# Mutating a nanobody against a Lachnospiraceae acylphosphatase

The target is an acylphosphatase from Lachnospiraceae: MRLGPSSSENSEKGLKMEEHVRYHMIVSGRVQGVGFRYRVSHAANALGLTGWVTNCWNDTVELEVQGPPDVIGQMLDMAARSEAVWIEEIRKTRMELQKESGFHIR

The starting nanobody, numbered sequentially like the target, is: EVQLVESGGGLVQTGDSLRLSCAASGSISSNQVMAWFRQAPGKQRELVARVLADWFANYADFAKVRFTISRDTAKQTVYLQMSSLRPEDTAVYYCAVNRRGQRYWGQGTQVTVSS

Predicted starting complex, target first:
Amino acid sequence: MRLGPSSSENSEKGLKMEEHVRYHMIVSGRVQGVGFRYRVSHAANALGLTGWVTNCWNDTVELEVQGPPDVIGQMLDMAARSEAVWIEEIRKTRMELQKESGFHIR
Amino acid sequence: EVQLVESGGGLVQTGDSLRLSCAASGSISSNQVMAWFRQAPGKQRELVARVLADWFANYADFAKVRFTISRDTAKQTVYLQMSSLRPEDTAVYYCAVNRRGQRYWGQGTQVTVSS
């Protein structure tokens, strides 16, 4: 059972079994210099998500990721399985879907 | 500085439900990841569940079916709804938040499940 995809059952009706969303995220914590970008990219590609990830100058990681909300959550869980990675805060903003292929480190 | 105060623990019987609360003080935002951990006697503290900001929850395998983490961002409170409790759930339950490279813990609340 999951808390809180911010999406509701109502917003997902009339689509495929899995609604696609696109999020812009700023992830803070111990997330630079610990392999997090590479873990995000690996997980995203394995799960069929699209988008990109990059390091920011202020020790955060910025990404845009597109796919089903629960699969995006799985991506973050997979990326954070290292003891060196600690996610403290995620600022996410929903954005329009984009036509793209693959998930890339920038 | 962050202060976390857990409540709602107690002595219950196998099969019962409990709802734990964690009130956070200070400037905890809805974007911060918060978690519940537990520590049984003689064991290491282990993750039970975490809420990724206001969006997703991740659960330890033992918790996926029986426990639900939720968050009331207006009250800066995180809850752990526990159902179908078993004696092996006996532990001190701790609320946690990672901030500025440190993990902050509450004082914990004891949950004891009798046969």

All structures and outcomes here are a model's predictions, not measurements, and real binding may differ.

## Round 1

What does F56L in CDR2 do to the starting design?

It is a predicted loss. The binder's Phe56 rests against the target's helix at Asp70 and Gly73, whereas the leucine variant cannot be placed reliably. A flat ring may suit the surface that glycine leaves exposed better than leucine does.

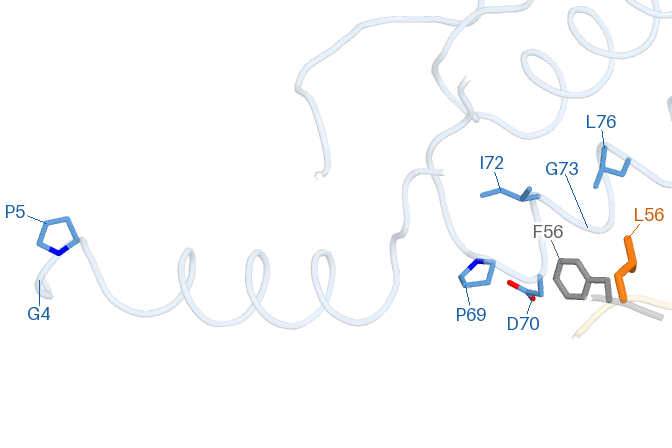
F56L near target Asp70 and Gly73, with the old side chain gray, the new one orange and target residues blue. Each close-up shows one of several predicted models, with close polar atoms joined by dashes; the discussion ignores those that don't recur across predictions.

## Round 2

How does Q32S in CDR1 fare alongside F56V and N58S in CDR2?

The trio is superior by the score and becomes the parent sequence. The binder repositions: its Val56 meets target Gly73 and Leu76, so a ring is not essential there. Binder Ser58 hydrogen-bonds to target Asp77, which asparagine only leaned against, while binder Ser32 eases away from target Glu89. The hydrogen bond may help, but no mutation can be credited individually.

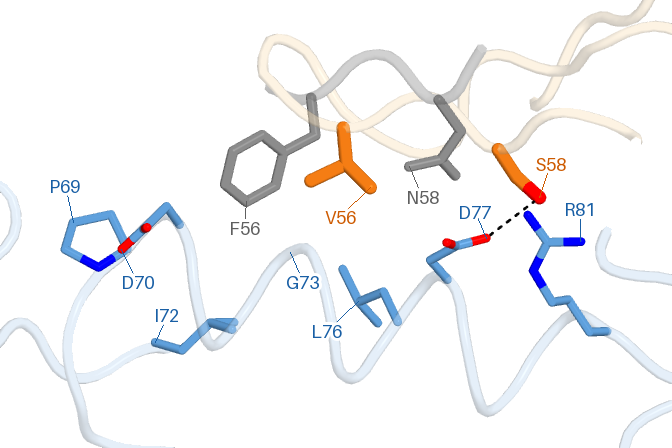
F56V and N58S near target Gly73, Leu76 and Asp77.

## Round 3

What follows from S32N, S58Y and N98V, one in each CDR?

A large predicted loss follows, with no dependable binding position. In the parent sequence, binder Ser58 hydrogen-bonds to target Asp77, and binder Asn98 to the backbone of target Ile87 while touching Trp86 and Glu88. Valine's side chain cannot hydrogen-bond and tyrosine is much longer than serine, so either could contribute.

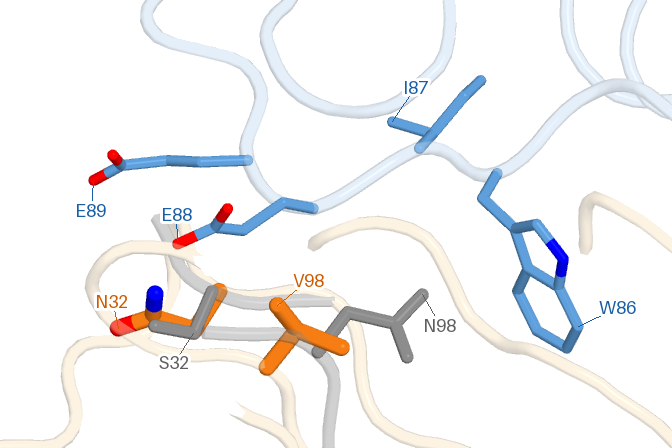
N98V and S32N near target Trp86, Ile87, Glu88 and Glu89.

## Round 4

How do S29D in CDR1, A57K in CDR2 and R99P in CDR3 perform together?

They are far inferior by the score, and the model cannot settle on a complex. Binder Ser29 hydrogen-bonds to target Glu89, and binder Arg99 forms salt bridges with target Glu88 and Glu89. Adding a negative charge and removing a positive one plausibly disfavors this acidic strand. Proline may also distort CDR3, and the role of the binder's Lys57 is unresolved.

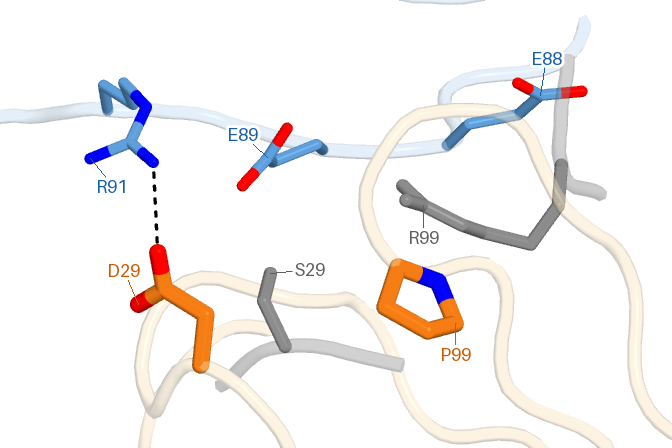
S29D and R99P near target Glu88, Glu89 and Arg91.

## Round 5

What is the effect of L52D in CDR2?

The predicted loss is large. Binder Leu52 sits against the target's helical Leu76 and Ala80, but with aspartate no credible arrangement emerges. Burying a carboxylate against these nonpolar residues, close to target Asp77, is probably costly.

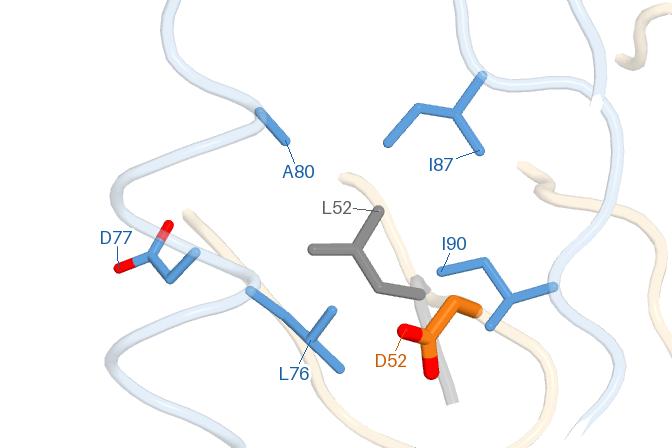
L52D, overlaid on the parent's pose, near target Leu76, Asp77 and Ala80.

## Round 6

Where does S32G in CDR1, with L52F and Y59T in CDR2, leave the design?

It ends up inferior by the score. Binder Phe52 keeps target Leu76 and trades Ala80 for Ile87 and Ile90, a chemically reasonable match. However, the binder moves, and its Thr59 lacks the backbone hydrogen bond that its Tyr59 made with target Arg81. Binder position 32 stays peripheral. The loss cannot be pinned on phenylalanine.

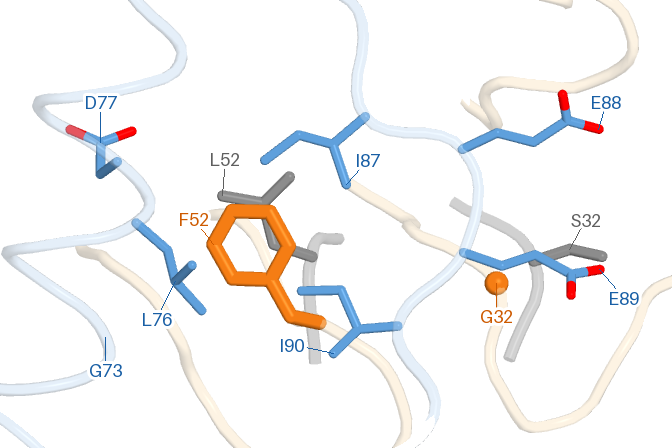
L52F and S32G near target Leu76, Ile87, Glu88, Glu89 and Ile90.

## Round 7

How does S58E in CDR2 compare with the parent sequence?

It brings a predicted loss. Binder Ser58 hydrogen-bonds to target Asp77, whereas glutamate sets a second negative charge beside it, making repulsion the likely cause. The salt bridge from binder Arg99 to target Glu88 also disappears.

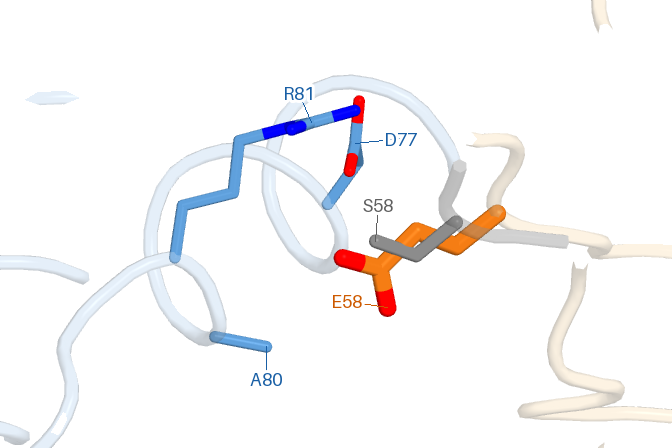
S58E near target Asp77, Ala80 and Arg81.

## Round 8

What happens with S32R and V33A in CDR1 plus S58Y in CDR2?

By the score, the combination is inferior. Binder Arg32 only grazes target Glu88 and Glu89 despite its opposite charge, and binder Ala33 preserves valine's backbone hydrogen bond with target Glu88. Binder Tyr58 lies against target Asp77 and Arg81 without serine's hydrogen bond. Binder Ser29 also loses its bond to target Glu89. These lost polar links may matter, though no single mutation is isolated.

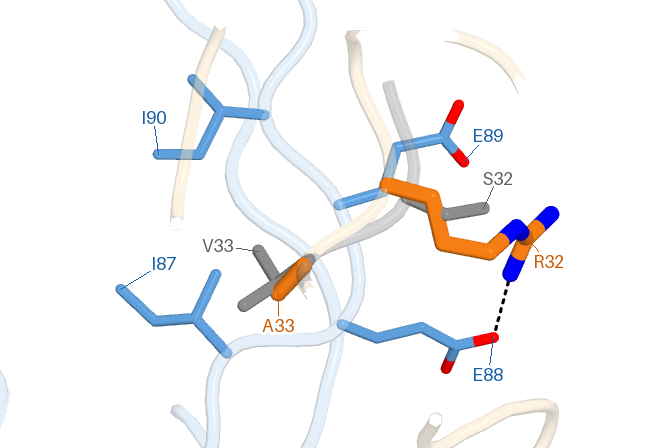
V33A and S32R near target Ile87, Glu88, Glu89 and Ile90.

## Round 9

What does L52I in CDR2 do?

Swapping these isomers gives a predicted loss. Leucine touches target Leu76 and Ala80 on the helix, while isoleucine meets only target Ile90 on the strand. Branching nearer the backbone may keep it from reaching the helix, suggesting that shape matters here as well as hydrophobicity.

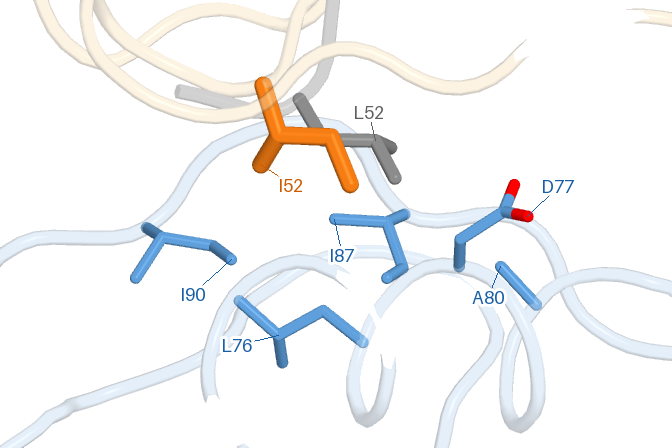
L52I near target Leu76, Ala80 and Ile90.

## Round 10

How do S29Q and S32Q in CDR1 fare with L52Y in CDR2?

This set is inferior by the score. Binder Tyr52 touches target Leu76 and Ile90 and hydrogen-bonds to Asp77, and binder Gln32 reaches target Glu89. Yet binder Gln29 loses serine's hydrogen bond to that glutamate, and as the nanobody resettles, its Asn31 and Val33 give up some strand contacts. A weaker hold by CDR1 may outweigh anything tyrosine adds.

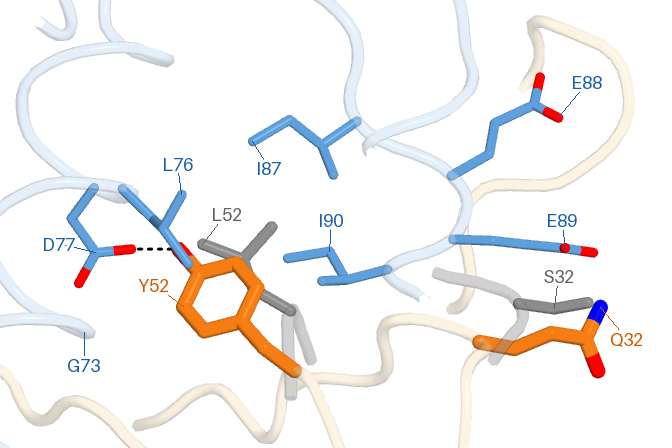
L52Y and S32Q near target Leu76, Asp77, Glu89 and Ile90.

## Round 11

What comes of W55M in CDR2?

The result is a predicted gain, and the mutation joins the parent sequence. Binder Trp55 rests on target Tyr23 and Lys92 and hydrogen-bonds to the backbone of Pro69, while methionine merely brushes them. The benefit probably lies in the repositioning that a slimmer side chain allows: binder Arg50 gains a salt bridge with target Asp77, and binder Val33 reaches target Glu89 and Ile90.

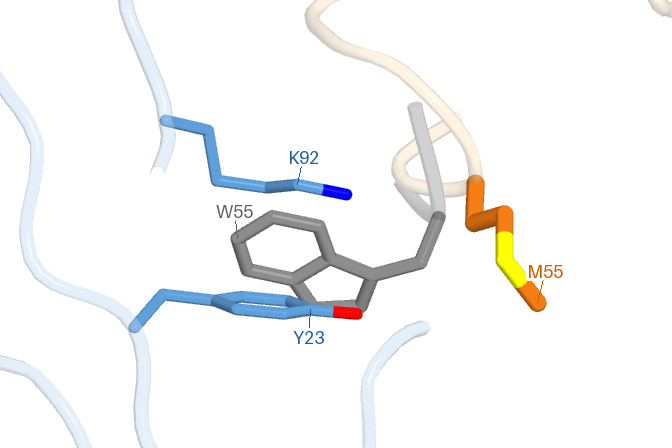
W55M near target Tyr23 and Lys92, with the earlier binder overlaid on the variant's pose.

## Round 12

What does L52W in CDR2 do, now that the binder carries Met55?

It is far superior by the score and is carried forward. Binder Leu52 touches target Gly73, Leu76 and Ile90 at this stage. Tryptophan spans target Leu76, Asp77 and Ala80 on the helix and Ile87 and Ile90 on the strand. Its broad ring system appears to fill the largely nonpolar space between them. Phenylalanine and tyrosine were tried only alongside other mutations and with binder Trp55, so they are not direct comparisons.

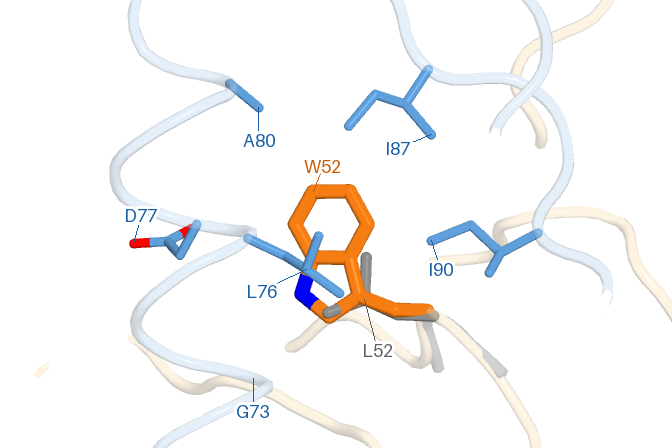
L52W near target Leu76, Asp77, Ala80, Ile87 and Ile90.

## Round 13

How does W52R in CDR2 turn out?

It causes a large predicted loss, leaving no trustworthy placement. Arginine is long and could in principle pair with target Asp77, but it likely cannot replace tryptophan's coverage of target Leu76, Ala80, Ile87 and Ile90. As with aspartate, charge seems unsuited to this patch.

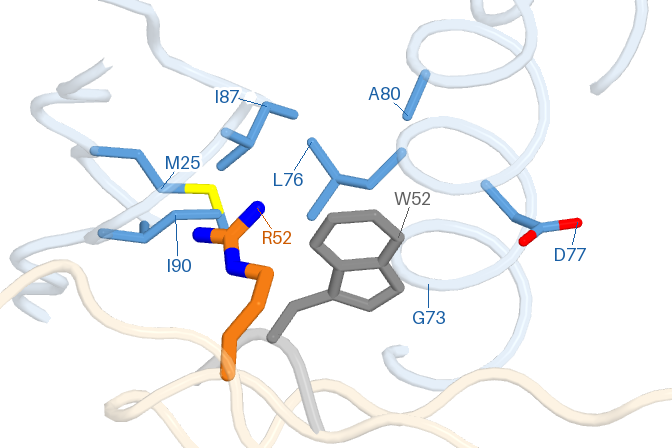
W52R, overlaid on the parent's pose, near target Leu76, Asp77, Ala80, Ile87 and Ile90.

## Round 14

What is the outcome of R103M in CDR3?

The variant is far inferior by the score. Methionine touches target Trp86 just as arginine does, but the binder moves, separating its Arg50 from target Asp77 and its Trp52 from target Ile90. Arginine may offer a cation–π interaction with that target ring, though the local contacts do not explain so large a loss.

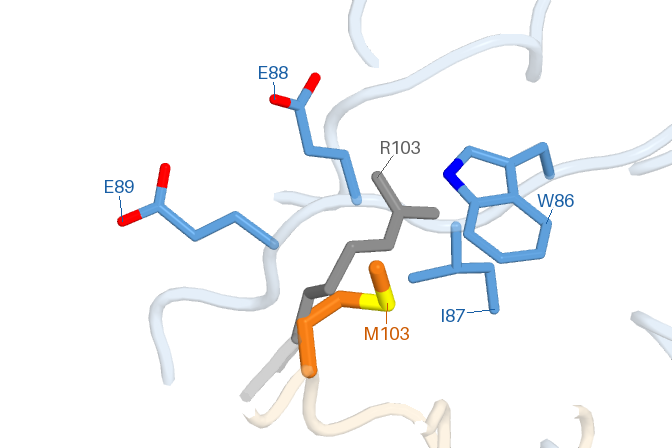
R103M near target Trp86, with the earlier binder overlaid on the variant's pose.

## Round 15

How do D54E and A57T in CDR2 perform with R100Q in CDR3?

Together they yield a predicted gain and enter the parent sequence. Binder positions 54 and 100 keep their backbone hydrogen bonds to target Lys92 and Glu88, respectively, and binder position 57 still only skims the helix. Elsewhere, binder Trp52 gains a hydrogen bond to the backbone of target Gly73, and binder Ser58 regains its bond to target Asp77. The benefit may therefore be indirect, and its source among the mutations is unknown.

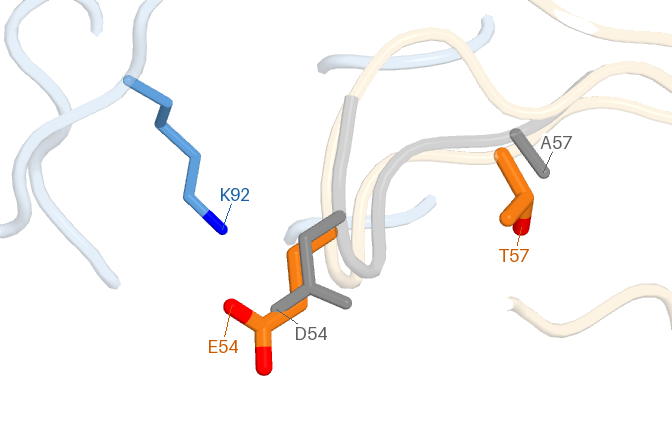
D54E and A57T near target Lys92.

## Round 16

What does N31K in CDR1 change?

It is about level by the score, so the parent sequence keeps Asn31. Lysine retains the contacts with target Glu89, Ile90 and Arg91, including the backbone hydrogen bond to Ile90, which needs no particular side chain. Its charge near target Arg91 and the lost bond from binder Ser58 to target Asp77 carry no evident net cost.

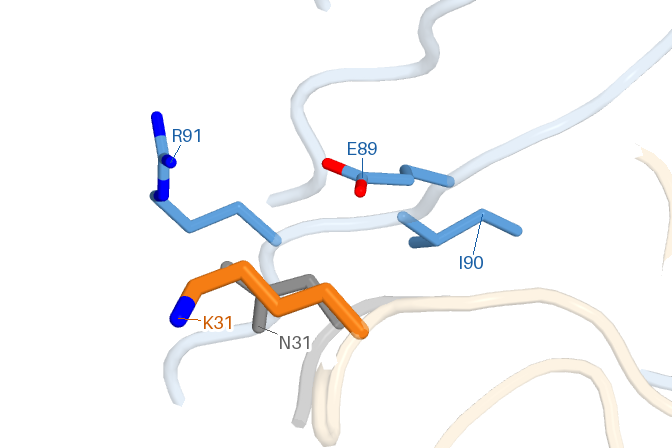
N31K near target Glu89, Ile90 and Arg91.

## What the predictions favor

The best design comes from round 15 and is far superior to the start by the score. It carries Q32S, L52W, D54E, W55M, F56V, A57T, N58S and R100Q.

Its sequence is: EVQLVESGGGLVQTGDSLRLSCAASGSISSNSVMAWFRQAPGKQRELVARVWAEMVTSYADFAKVRFTISRDTAKQTVYLQMSSLRPEDTAVYYCAVNRQGQRYWGQGTQVTVSS

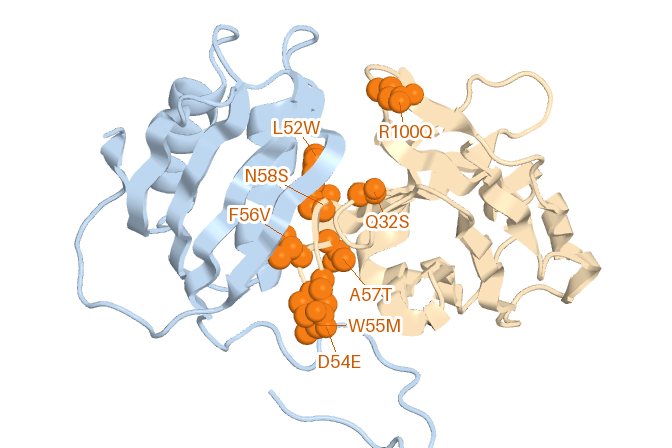
The final complex, with the target pale blue, the binder pale orange and side chains that differ from the start as orange spheres.

The predictions favor a binder that bridges the target's helix around Leu76 and its strand from Trp86 to Lys92. Tryptophan at binder position 52 covers the nonpolar patch between them best, while aspartate, arginine and isoleucine are disfavored. Nearby, methionine is preferred to tryptophan at binder position 55, and valine serves at 56.

The target's acidic residues suit hydrogen-bond donors and positive partners: binder Arg50 and Ser58 for target Asp77, and binder Ser29 and Arg99 for target Glu89. Glutamate at binder position 58 is best avoided, as, less certainly, is aspartate at 29.

Along the strand, binder positions 31, 33, 100 and 101 hydrogen-bond through their backbones, and position 31 accepts either asparagine or lysine. Beside target Trp86, the predictions favor keeping binder Arg103 and, more tentatively, Asn98.